The target is an IrrE N-terminal-like domain-containing protein from Bifidobacterium.

Target sequence, possibly a single domain: MLIDRRITYTRKRCALVHELVHWRHGDDTSNGCNGGKLEQRCRRETAILLIDPAEYALAERMYDSNPYQIAAELNVTVQVIEDYKNWLHDSVAA

Starting nanobody, numbered sequentially rather than by an antibody scheme: QVQLVESGGGVVQAGGSLRLSCAASGSTSNIYYYAWYRQAPGNVRRLVAAINASDGSTNYEDSVRGRFTISRDNAENTVSLQMNSLKPEDTAIYYCNVIYYDDYYDDIARSWGQGTQVTVSS

In silico complex, binder last:
């Protein structure tokens, strides 16, 4: 029961930040046609807002890049961790 | 885009101090984090310290905690790394890094400086 409440709180916090990012950019996802690129951008920004790069670096070494353990350590969803990792792999100066 | 220029590297004896500086220019209004990374020969580039641009909170890799201090000057858009009690294992190329929202590309981006060599002799 207590573990379920903590997981629910983390999911709600990540979802709230994600929706605030959409709102800040004025995104319209009602039709879904631009949702792929807009959604990916918002997921990246959500991850940047939720994850301190120094805390991530420490957790990654501690848990050998295990995304479930890193997510628990940083109090974010596994999806936020995967989005952050994907951004690190894809990050180029545009 | 954000451009970064590092300075302050050099050769110093163990126990000594150096101060690295990094000047940020260009589209600096949407920076999330400044950070310092380092890369020793034969190793991957690893984070040393980071500072949150919005609230100024700092975090450090364990081996430098208490010896290194990251700080930012908002007025000059510079970030610094004060390095005290230097050890031979601190020898590396140090890179300044920013994470920012690039308005031109409408996406999250990173920028790196050219790197500055720090050599600590025993």
């Amino acid at each position: 029961m207590l573990i379920d409440r903590r997981i629910t709180y983390t999911r709600k916090r990540c979802a709230l930040v994600h929706e605030l990012v959409h709102w800040r950019h004025g995104d319209d996802t009602s039709n879904g046609c631009n949702g792929g690129k807009l959604e990916q951008r918002c997921r990246r920004e959500t991850a940047i807002l939720l994850i301190d790069p120094a805390e991530y670096a420490l957790a990654e070494r501690m848990y050998d890049s295990n995304p479930y353990q890193i997510a628990a350590e940083l109090n974010v969803t596994v999806q936020v961790i995967e989005d952050y990792k994907n951004w690190l792999h894809d990050s180029v100066a545009a | 885009q954000v451009q970064l220029v590092e300075s302050g590297g050099g050769v110093v004896q163990a126990g000594g101090s150096l101060r690295l500086s990094c000047a940020a220019s260009g589209s600096t209004s949407n920076i999330y984090y400044y950070a310092w990374y380092r890369q020793a020969p034969g190793n991957v580039r690893r984070l040393v310290a980071a500072i949150n641009a919005s609230d100024g909170s700092t975090n450090y890799e364990d081996s430098v905690r208490g010896r290194f201090t990251i700080s930012r000057d908002n007025a000059e858009n510079t970030v610094s790394l004060q390095m005290n009690s230097l050890k031979p294992e601190d020898t590396a190329i140090y890179y300044c890094n920013v994470i920012y929202y690039d308005d031109y590309y409408d996406d999250i981006a990173r920028s790196w400086g050219q790197g500055t060599q720090v050599t600590v002799s025993s």

Nothing here is measured in a laboratory: the structures are predicted, and each effect is computed from the modelled interface.

We begin with Tyr32Thr/Ile99Leu. The binder's Tyr32, in CDR1, hydrogen-bonds to target Glu45 and rests against it, Ile48 and Leu49. Its Ile99, in CDR3, touches target Ile48 and Trp87. Introducing the pair lowers predicted affinity, so the starting design remains the parent sequence. The variant cannot be placed reliably, but threonine is probably too short to cover the same stretch of target helix.

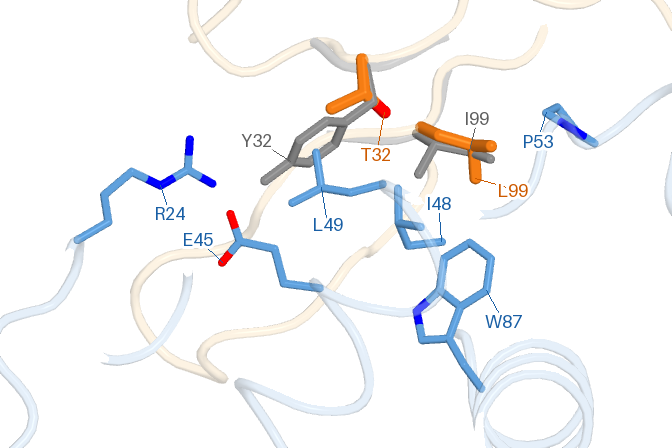
Tyr32Thr/Ile99Leu on the parent's pose, with old side chains gray, new ones orange, and target residues including Glu45, Ile48 and Trp87 blue. Each close-up shows one of several predicted models, with close polar atoms joined by dashes; only those that persist from model to model count as bonds in the text.

Next is Tyr33Ile/Ala109Gly. The binder's Tyr33, in CDR1, lies against target Asp52 and Pro53, while its Ala109, in CDR3, grazes target Trp87. Checked in silico, this looks like a large downgrade. No dependable pose emerges; losing a flat ring against proline could matter, as could a looser CDR3.

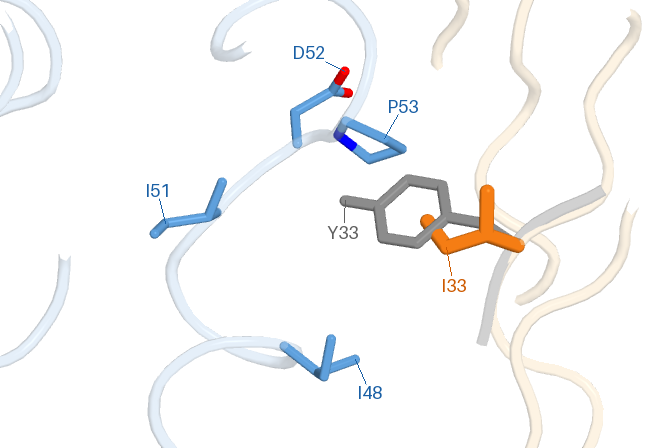
Tyr33Ile on the parent's pose, beside target Ile48, Ile51, Asp52 and Pro53.

Tyr33Ile/Asn59Leu pairs the same CDR1 change with one at Asn59, a CDR2 residue touching target Ala54. It would seem to leave predicted affinity much lower. The new contacts are uncertain. Two poor results now share Tyr33Ile, which casts suspicion on it without isolating it.

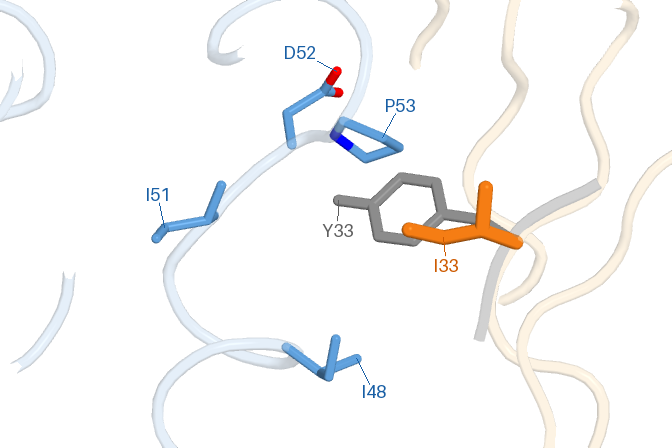
Tyr33Ile from this pair, overlaid on the parent's pose near target Asp52 and Pro53.

Tyr32Leu/Ile99Leu returns to two binder residues that share target Ile48. The mutant is classified computationally as strongly affinity-reducing. It has no trustworthy pose, but it differs from the first variant only at position 32. Leucine apparently serves worse than threonine there, perhaps because it offers target Glu45 no hydroxyl.

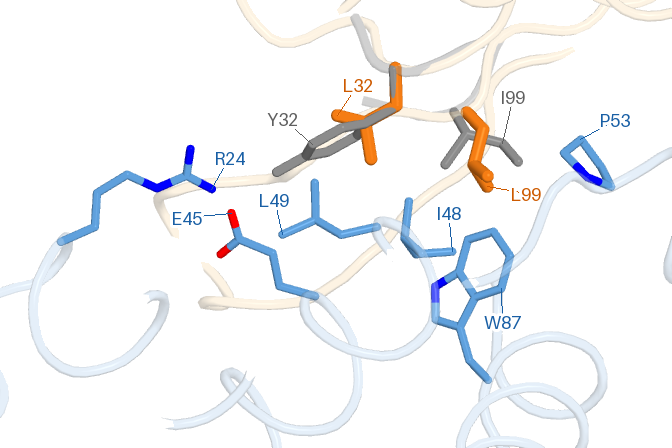
Tyr32Leu/Ile99Leu on the parent's pose, with target Glu45, Ile48, Leu49 and Trp87.

Tyr101His/Arg110His alters CDR3. The binder's Tyr101 leans on target His25 and Arg41, and its Arg110 lies against target Trp87 and hydrogen-bonds to Ser91. Introducing the histidines sharply lowers predicted affinity. With the placement unresolved, we can only infer that the shorter side chains fail to reach those partners.

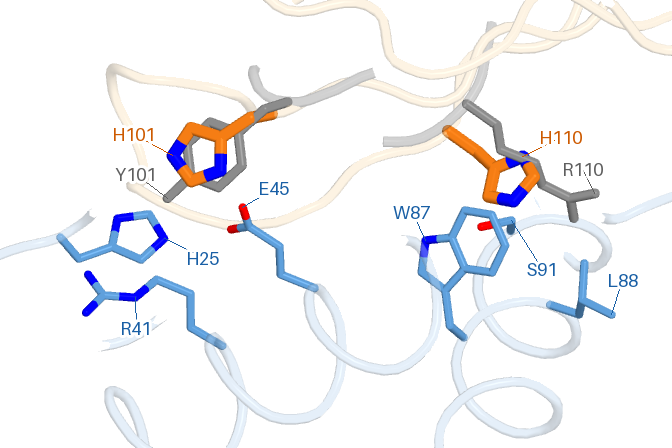
Tyr101His/Arg110His with target His25, Arg41, Trp87 and Ser91.

Tyr32Glu/Ile99Leu puts an acid where the binder's tyrosine meets target Glu45, again with leucine replacing the isoleucine beside target Trp87. In silico, it looks like a severe downgrade. The pose is unreliable, though repulsion between glutamates could explain why it fares worse than the threonine version. The effect of Ile99Leu alone remains unknown.

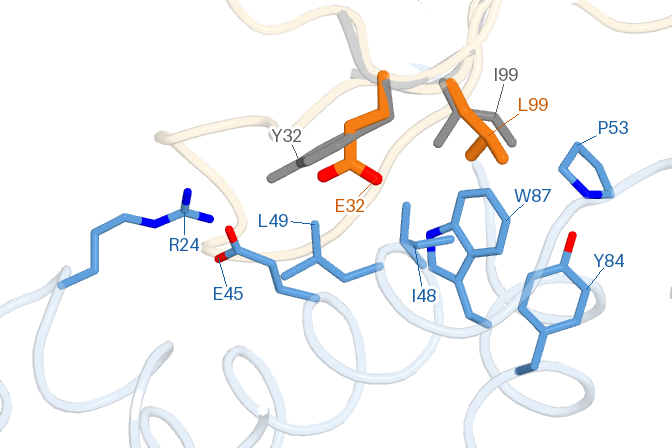
Tyr32Glu/Ile99Leu on the parent's pose, near target Glu45, Ile48, Leu49 and Trp87.

Tyr33Trp/Tyr105Leu changes the ring against target Asp52 and Pro53, along with a CDR3 tyrosine that has no steady contact. It would seem to leave predicted affinity higher, and both changes enter the parent sequence. The binder's Trp33 keeps the old contacts, adds target Ile51 and hydrogen-bonds to the backbone of target Ile48; its Leu105 finds no steady partner. The indole's broader face and NH donor offer a plausible explanation, although neither change is tested alone.

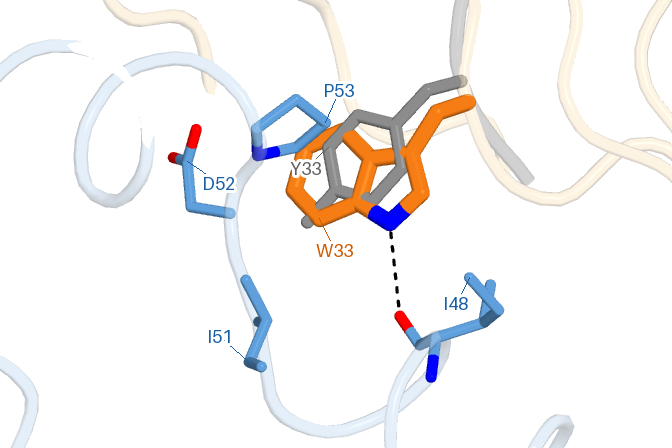
Tyr33Trp with target Ile48, Ile51, Asp52 and Pro53.

Tyr32Asn/Ile108Asn replaces the tyrosine bonded to target Glu45 and a CDR3 isoleucine nestled among target Arg44, Glu45, Ile48 and Trp87. The prediction classes this mutant as strongly affinity-reducing. Its contacts cannot be trusted, but small polar amides are probably poor cover for this partly hydrophobic surface.

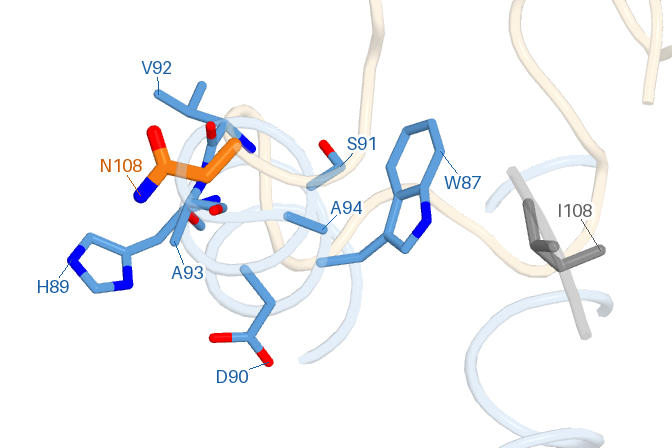
Ile108Asn on the parent's pose, with target Trp87 and His89 through Ala94.

Tyr32Glu/Tyr101Phe revisits the position facing target Glu45 and removes the hydroxyl from the ring touching target His25. Introducing both greatly lowers predicted affinity. No convincing pose results. Charge repulsion at binder position 32 is again a candidate, though the phenylalanine may contribute.

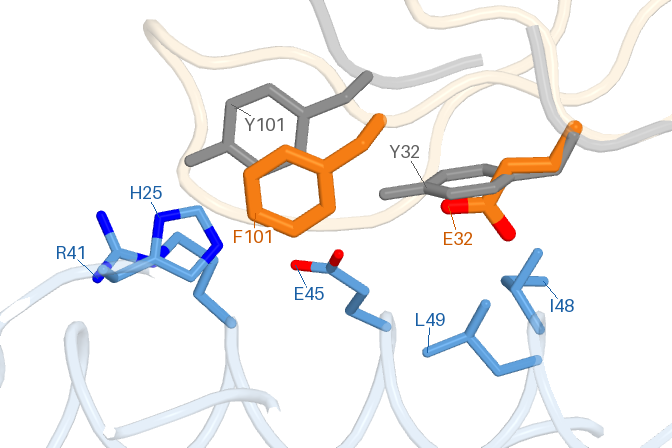
Tyr32Glu/Tyr101Phe on the parent's pose, with target His25, Arg41, Glu45 and Ile48.

Asp106Lys/Asp107Ser changes two CDR3 acids, which form salt bridges with target Arg41 and Arg44, respectively. Checked computationally, this looks like a major downgrade. The new geometry is uncertain, but neither replacement can form those bridges, and lysine would likely be repelled by the arginines.

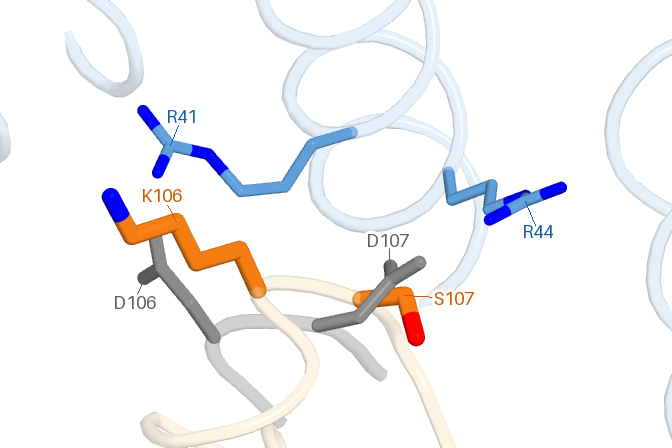
Asp106Lys/Asp107Ser on the parent's pose, beside target Arg41 and Arg44.

Now consider Asn59Tyr/Arg110Trp. The binder's Asn59 touches target Ala54, while its Arg110 rests on target Trp87 and hydrogen-bonds to Ser91 and the Leu88 backbone. The pair would seem to leave predicted affinity far lower. Lacking a reliable pose, we can only suggest that the rings fit poorly, or that tryptophan cannot reproduce arginine's hydrogen bonds.

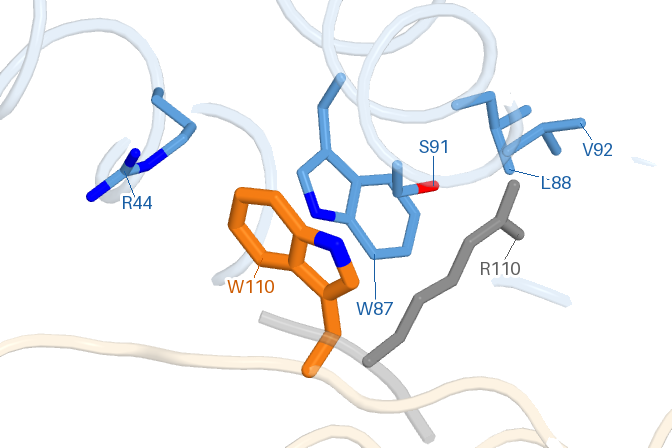
Arg110Trp with target Arg44, Trp87, Leu88 and Ser91.

Tyr101Lys/Arg110Asn replaces the ring on target His25 and the arginine reaching target Leu88 and Ser91. Its predicted classification is strongly affinity-reducing. The variant finds no clear placement. Lysine gives up aromatic packing and adds positive charge near target Arg41, while asparagine has less reach than arginine; either could be responsible.

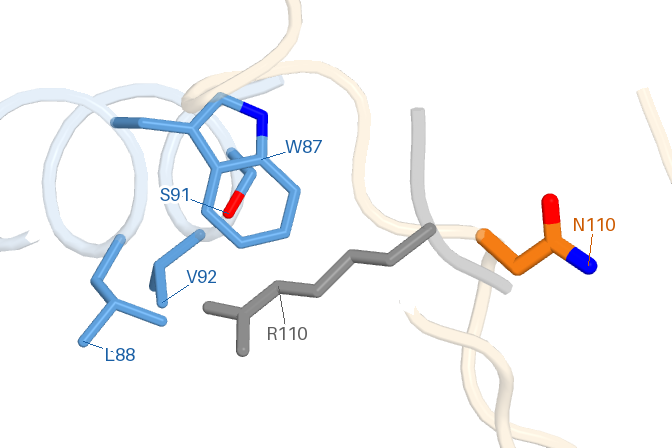
Arg110Asn on the parent's pose, with target Trp87, Leu88, Ser91 and Val92.

The next round is Asn30Gln/Tyr101Trp. The binder's Asn30, in CDR1, has no steady contact, and its Tyr101 touches target His25. Introducing the pair raises predicted affinity, and both changes join the parent sequence. The new Trp101 lies against target His25 and Glu45, while the binder's Gln30 just brushes target Arg24 and Glu45. The larger ring may help by spanning two helices, but its share cannot be separated from the glutamine's.

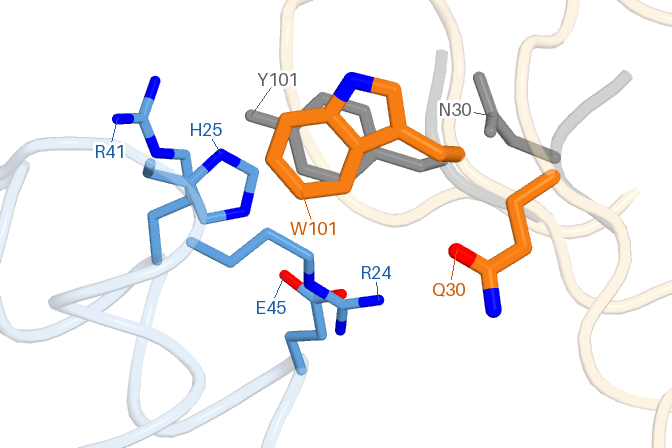
Asn30Gln/Tyr101Trp with target Arg24, His25, Arg41 and Glu45.

Ala50Arg/Asn59Tyr alters CDR2, where the alanine skims target Asp52 and Ala54 and the asparagine touches Ala54. In silico, it looks like a large downgrade. The binder's Arg50 forms a salt bridge with target Asp52, its Tyr59 still meets target Ala54, and its Tyr32 gains a hydrogen bond to target Arg24. However, packing is lost between binder Trp33 and target Ile51, and between framework Leu47 and target Pro53. The added bulk may disrupt contacts worth more than those it creates.

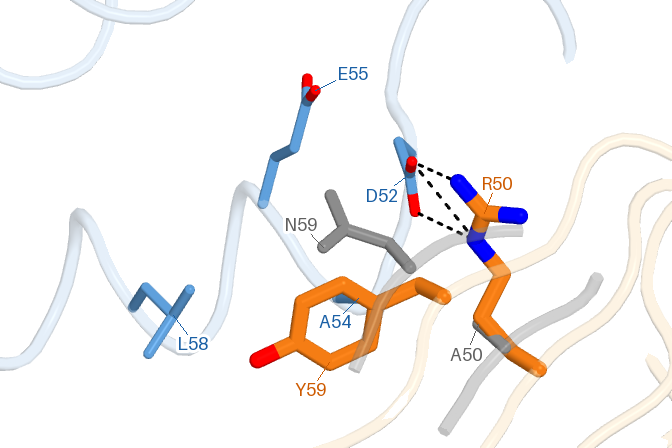
Ala50Arg/Asn59Tyr with target Asp52, Ala54, Glu55 and Leu58.

Asn59Pro/Ile108Arg changes the contact with target Ala54 and the isoleucine among target Arg44, Glu45, Ile48 and Trp87. It would seem to leave predicted affinity much lower. The binder adopts a different pose, its Pro59 against target Leu58 and its Arg108 scarcely reaching target Arg6. Arginine probably suits the isoleucine's site poorly, and proline may also strain the binder's backbone.

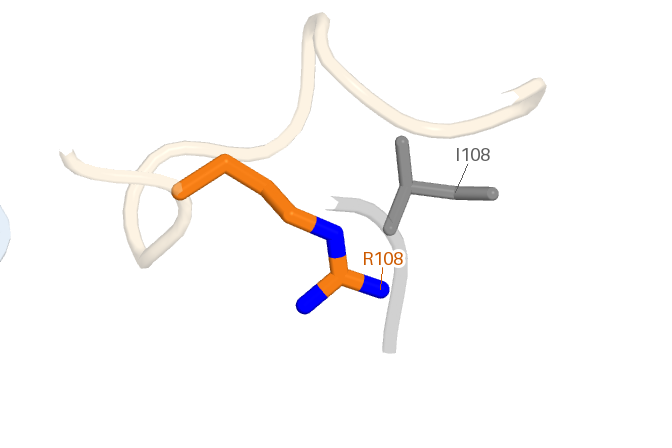
Ile108Arg with the parent laid onto the variant's pose and no target residue close enough to draw.

Gln30Trp/Arg110Asn replaces the glutamine brushing target Arg24 and Glu45, and the arginine bonded to target Leu88 and Ser91. The mutant is predicted to be affinity-reducing, so the parent sequence stands. The binder's Trp30 settles against target Arg24, and its Ala50 gains contact with target Pro53. Its Asn110 still touches target Trp87 and Ser91 but makes neither hydrogen bond, a loss the added packing may not repay.

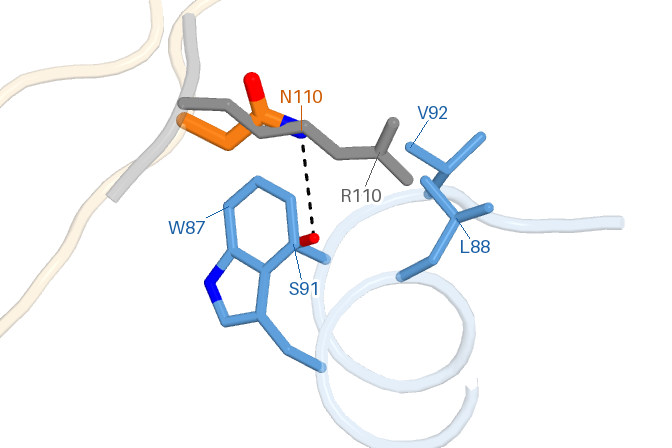
Arg110Asn with target Trp87, Leu88, Ser91 and Val92.

The best design carries Asn30Gln/Tyr33Trp/Tyr101Trp/Tyr105Leu. It is predicted to be far better than the start, with moderate confidence in the modelled interface.

Final sequence: QVQLVESGGGVVQAGGSLRLSCAASGSTSQIYWYAWYRQAPGNVRRLVAAINASDGSTNYEDSVRGRFTISRDNAENTVSLQMNSLKPEDTAIYYCNVIYWDDYLDDIARSWGQGTQVTVSS

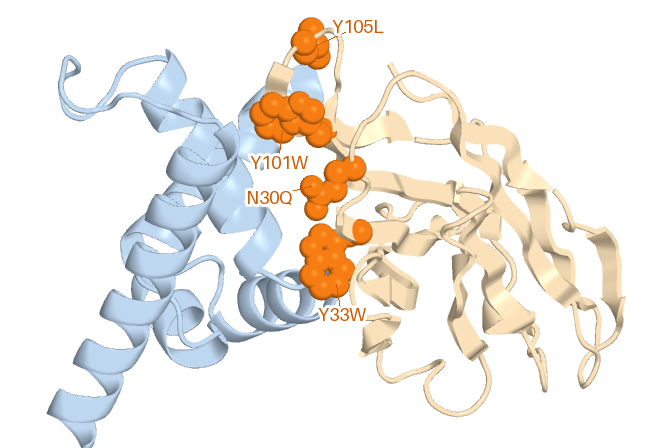
The whole complex, with the target pale blue, the binder pale orange and the Asn30Gln/Tyr33Trp/Tyr101Trp/Tyr105Leu side chains as orange spheres.

Because changes come in pairs, preferences at single positions are inferences. The predictions favor a binder with large aromatic side chains: tyrosine at 32 for target Glu45, Ile48 and Leu49, tryptophan at 33 for target Ile51 through Pro53 and the nearby backbone, and tryptophan at 101 for target His25 and Glu45. They favor keeping isoleucines at 99 and 108 against target Ile48 and Trp87, acids at 106 and 107 opposite target Arg41 and Arg44, and arginine at 110 as a long hydrogen-bond donor to target Leu88 and Ser91.

They disfavor variants that remove those rings, put an acid at binder position 32 or a base at 106, make 108 polar or charged, replace the binder's Arg110, or crowd CDR2 positions 50 and 59, even when the crowding buys a new salt bridge.